# Fitting a minibinder to QueH

How can a small helical protein grip a surface where tyrosine rings sit among amides and positively charged side chains? It has to cover the rings while leaving each polar group a partner or access to water. That is the problem at this site on the bacterial epoxyqueuosine reductase QueH.

Target sequence: MARKRSETVSKKILTHVCCGPCATYFTKRLREKNFEIVGYYFNPNIYPREEYYQRLLTARTFFQNEQLMLVEGKYDPAIYTKALKGETLFGKRCRECYRLRLQQTALKAVELGIFSFTTTLLISPYQNQIALREIGRRLARKYHLLFYEEDFVKGYKESRKMAREQGMYLQKYCGCGYSQEESAKIRSCSGNL

Starting binder: QEAFDKAFDGVDKAQLKAYLEALRDDFLEETGGKLTDAALLKFAESRPGEYSEEFKAEYRKAQ

The binder has 63 residues; here, every residue numbered higher belongs to the target and all others to the binder. Each variant is compared with the parent sequence, meaning the best design so far. All structures and effects on binding are computed, not measured.

## The loop into helix 4

What happens when the binder takes E50Q and K56L together?

Prediction: Stability is expected to stay about the same, so the parent sequence stands. In helix 4, E50 forms a salt bridge with target R95 and a hydrogen bond to N128. Neutral glutamine loses both but still rests against N128. Position 56 makes no lasting target contact as either residue.

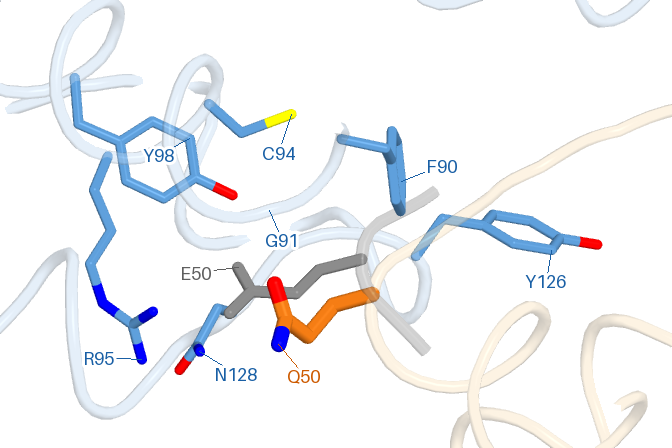
E50Q near target R95 and N128, with the old side chain gray, the new one orange and target residues blue. The close-ups each come from a single predicted structure, whose polar contacts are dashed; the discussion ignores those that don't recur across predictions.

What does G49W do in the adjoining binder loop?

Prediction: The predicted effect is neutral, and glycine stays. G49 only grazes target F90 and Y126. Tryptophan lies against Y126, and binder L23 gains a backbone hydrogen bond to that residue, but binder E53 leaves F90. The gains and the loss may cancel.

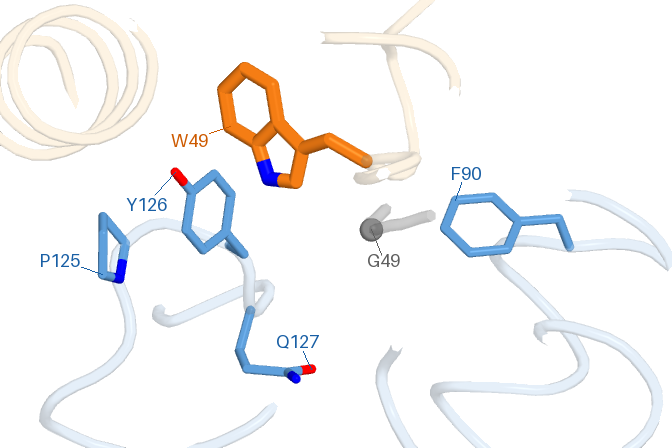
G49W beside target F90, P125, Y126 and Q127.

## Helix 2 and position 51

How does the complex respond to D26L in binder helix 2?

Prediction: The substitution is predicted to destabilize it severely and is discarded. D26 hydrogen-bonds to target Y126 and Y156 and pairs with the charge of R160. Leucine can do neither, which probably explains why the variant cannot be placed reliably on the target.

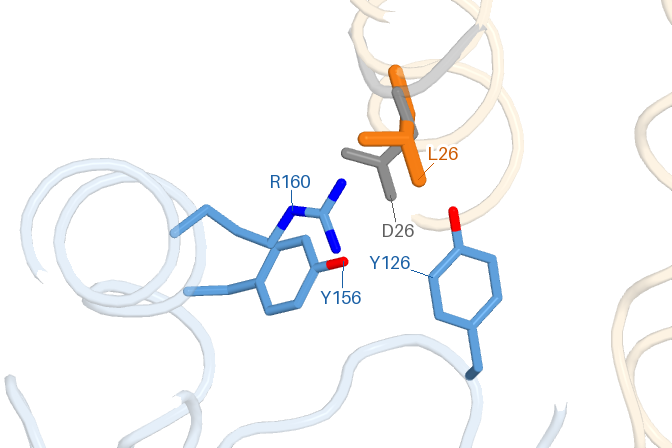
D26L overlaid on the parent's pose, with target Y126, Y156 and R160.

What follows from combining A14K in helix 2 with Y51L in helix 4?

Prediction: The pair is predicted to stabilize the complex, and both enter the parent sequence. A14 has no steady partner, whereas lysine forms a salt bridge with target D151. Position 51 trades contact with Q127 and N128 for Y126 and Q127. The binder shifts, bringing its D12 against I130 and its R47 against Y126. Neither substitution can be credited alone.

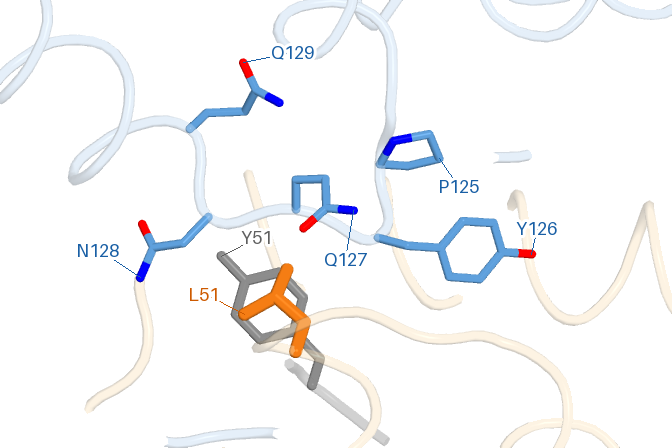
Y51L beside target residues P125 through Q129.

What if helix 2 carries Q15S?

Prediction: The predicted effect is negative, so Q15 remains. Glutamine lies against target Q129 and hydrogen-bonds to its backbone. Serine, apparently too short to reach, holds no steady contact. The binder also moves, and its L23 no longer packs against Y126.

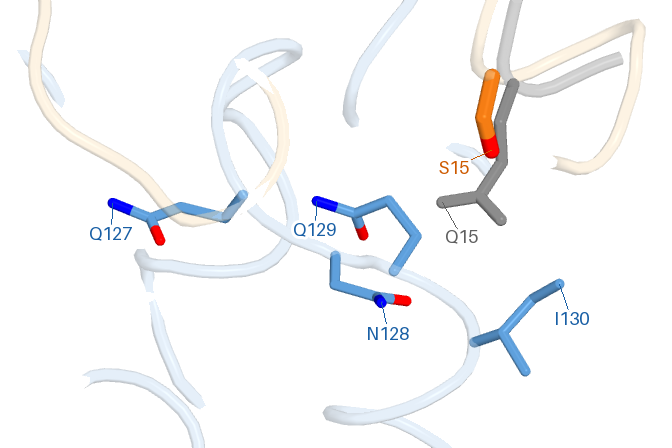
Q15S beside target Q127, N128, Q129 and I130.

## The start of helix 4

How does E50L fare on its own?

Prediction: Leucine is predicted to destabilize the complex and is not kept. In this parent sequence, E50 touches target C94, R95 and N128 and forms a salt bridge with R95. Leucine retains N128 and adds a backbone-to-backbone hydrogen bond with Y126, but the bridge goes, the pose changes, and binder D26 loses packing against R160. Since the earlier glutamine variant is tolerated, lost polarity may matter more than lost charge.

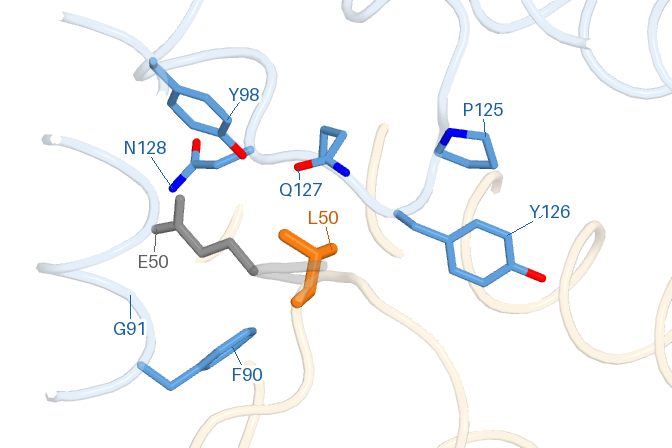
E50L among target residues including Y98, Y126 and N128.

What about K14R together with E50N?

Prediction: Their predicted effect is negative, and the parent sequence is unchanged. Arginine, though still positive, loses the bridge to target D151. Asparagine contacts C94, Y98 and N128 and bonds backbone to backbone with Y126, but gives up R95. Binder P48 gains contact with Y173. With two salt bridges gone, either substitution could be responsible.

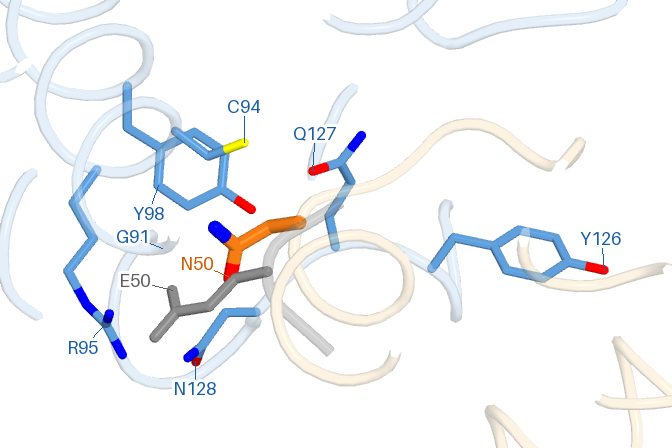
E50N near target C94, R95, Y98 and N128.

And if the binder takes two aspartates, Q15D and E50D?

Prediction: This variant is predicted to destabilize the complex and is set aside. D15 only brushes target Q129 and I130, losing the backbone hydrogen bond, and binder D12 leaves I130. D50 touches Y98 and hydrogen-bonds to N128, yet loses the R95 bridge despite its charge. Shorter reach is a plausible cost at both positions.

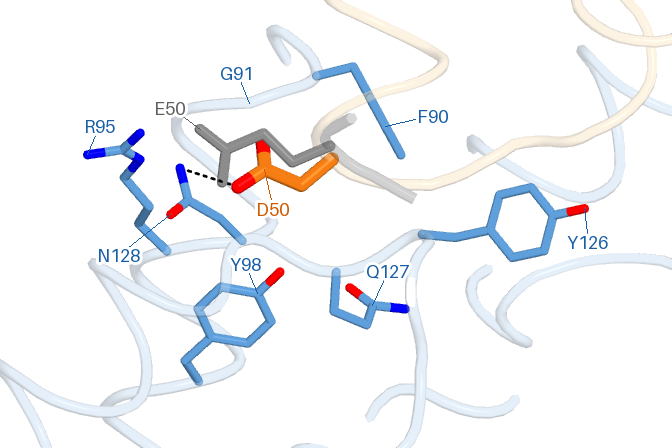
E50D near target R95, Y98 and N128.

What comes of S52T, which adds a methyl group in helix 4?

Prediction: The predicted effect is positive, and T52 joins the parent sequence. Serine scarcely meets target Y126, and threonine has no steady target contact, so direct contacts do not explain the gain. The binder shifts and its E50 settles against G91, suggesting an indirect effect.

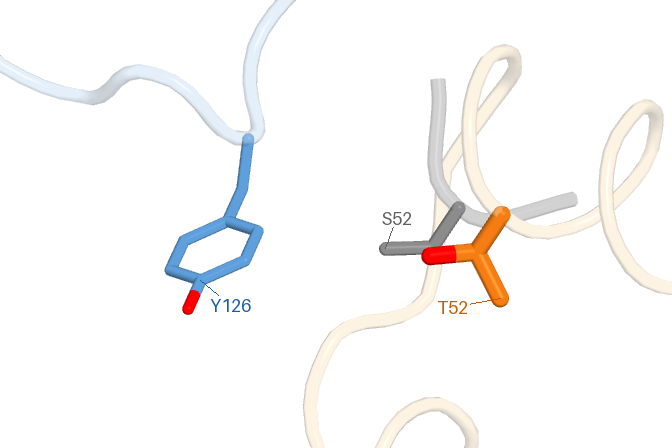
S52T with target Y126.

## Helix 2 along the target's tyrosines

Does it matter if L23I moves a side-chain branch closer to the backbone?

Prediction: The change is predicted to destabilize the complex, so leucine stays. Both residues touch target Y126, but isoleucine loses the backbone hydrogen bond to it. As the pose moves, binder A22 loses packing against Y126, and binder E50 against R95. Branching near the backbone may hinder the helix's close approach.

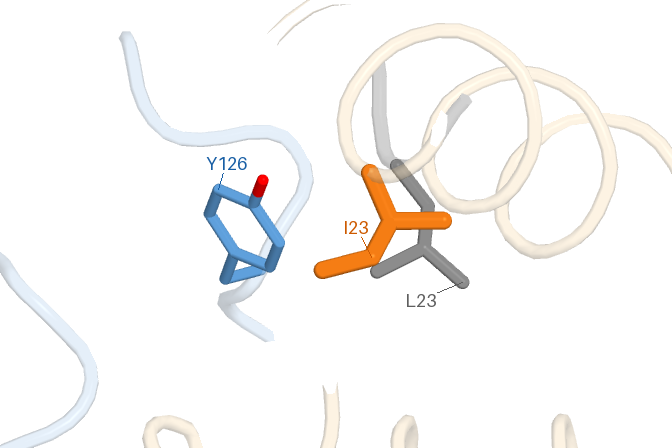
L23I with target Y126.

What is the effect of A22F, one residue earlier?

Prediction: The predicted effect is strongly negative, and alanine is retained. A22 nestles against target P125, Y126 and Y156, with a backbone hydrogen bond to Y126. The variant yields no dependable pose, plausibly because a phenyl ring cannot fit where a methyl group sits.

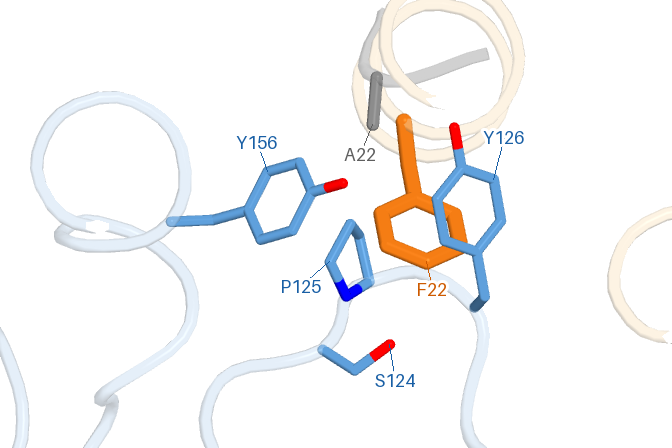
A22F overlaid on the parent's pose, with target S124, P125, Y126 and Y156.

How do L23P and E30D act together?

Prediction: They are predicted to destabilize the complex greatly and are dropped. In the parent sequence, L23 engages target Y126 and E30 bridges to R160; the variant's placement is too uncertain to assign contacts. Proline tends to disrupt helices and aspartate shortens the acid's reach, but their shares cannot be separated.

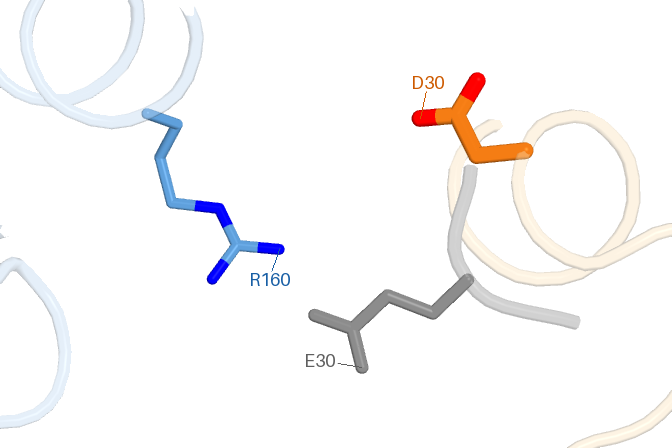
E30D overlaid on the parent's pose, with target R160.

What results from pairing A22I with D25E?

Prediction: A large negative effect is predicted, and neither is carried forward. I22 still contacts target P125, Y126 and Y156, and E25 preserves the salt bridge to K157. However, the binder shifts: positions 22 and 23 lose their backbone hydrogen bonds to Y126, and K14 loses D151. New contacts from binder F4 and F8 evidently do not compensate. Crowding at position 22 would agree with A22F, although D25E may contribute.

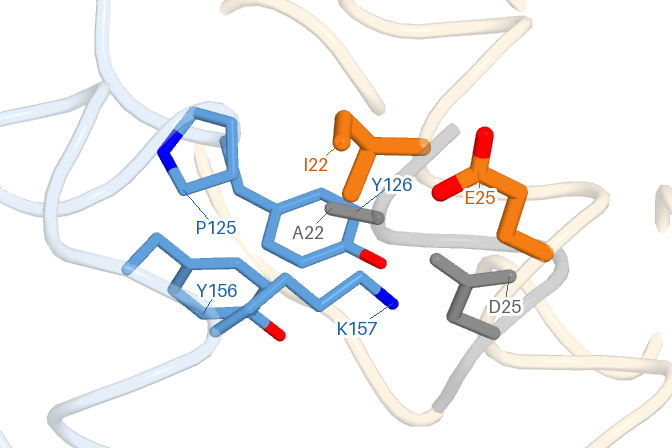
A22I and D25E with target P125, Y126, Y156 and K157.

What does A18I do, one helical turn before A22?

Prediction: It is predicted to stabilize the complex and enters the parent sequence. Like alanine, isoleucine only skims target P125 and V153, so the benefit may arise elsewhere. Binder Q15 gains a hydrogen bond to N128 and contact with I130, and binder L51 gains packing against Y126. Meanwhile, the K14 bridge to D151 and the packing of A22 against Y126 disappear.

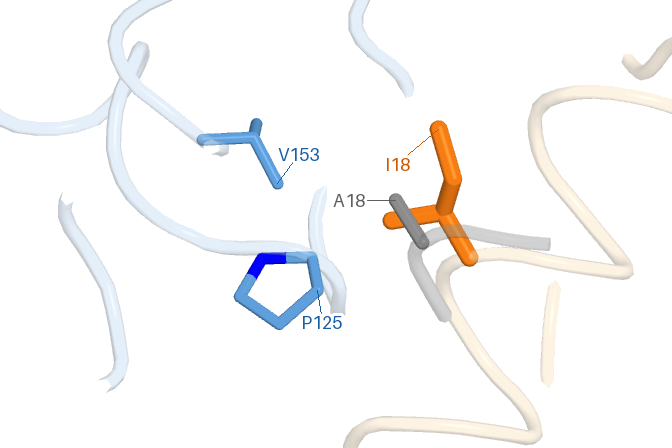
A18I with target P125 and V153.

## Helix 3 at the rim

How does S46N in binder helix 3 affect the complex?

Prediction: Asparagine is predicted to destabilize it sharply, so serine remains. S46 lightly touches target K172, Y173, C174 and S183. N46 hydrogen-bonds to R187, and the pose shifts, bringing binder E50 and L51 against N128. These added contacts do not account for the large setback.

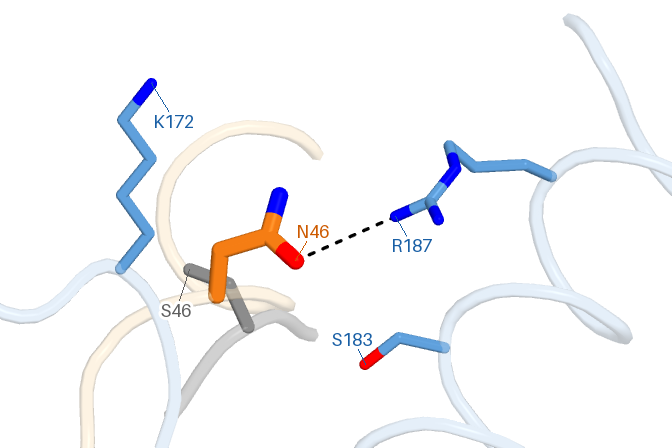
S46N with target K172, S183 and R187.

## The whole interface

The best design carries A14K, A18I, Y51L and S52T. Its interface is modelled with confidence, and its complex is predicted to be far more stable than the starting one.

Final binder: QEAFDKAFDGVDKKQLKIYLEALRDDFLEETGGKLTDAALLKFAESRPGELTEEFKAEYRKAQ

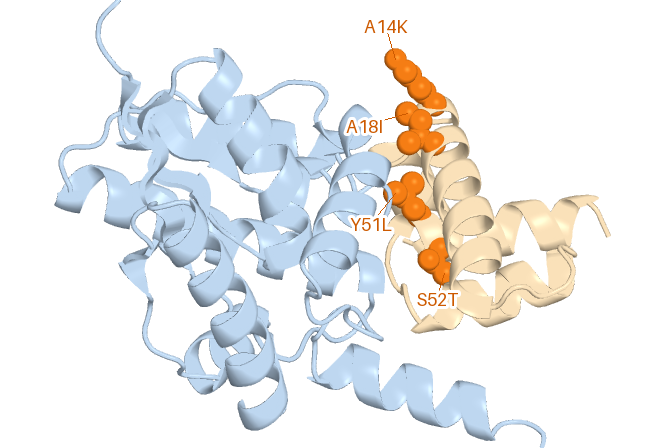
The final complex, with the target pale blue, the binder pale orange and side chains that differ from the start as orange spheres.

The predictions favor a binder whose helix 2 lies close against target Y126, with a small alanine at 22 and leucine at 23 preserving backbone hydrogen bonds. Binder D26 links Y126, Y156 and R160, while acids at 25, 29 and 30 meet the target's positive K157, R160 and R164.

Long polar side chains appear to suit two other binder positions: glutamine at 15 reaches target N128 and Q129, and glutamate at 50 reaches R95 and N128, though glutamine may serve there too. Isoleucine at 18 and threonine at 52 are favored despite little direct contact. K14 and L51 are supported only as a pair, and only L51 retains a target contact.

The predictions argue against bulk at binder position 22, isoleucine and probably proline at 23, leucine at 26 or 50, shorter side chains at 15 and perhaps 50, and asparagine at 46.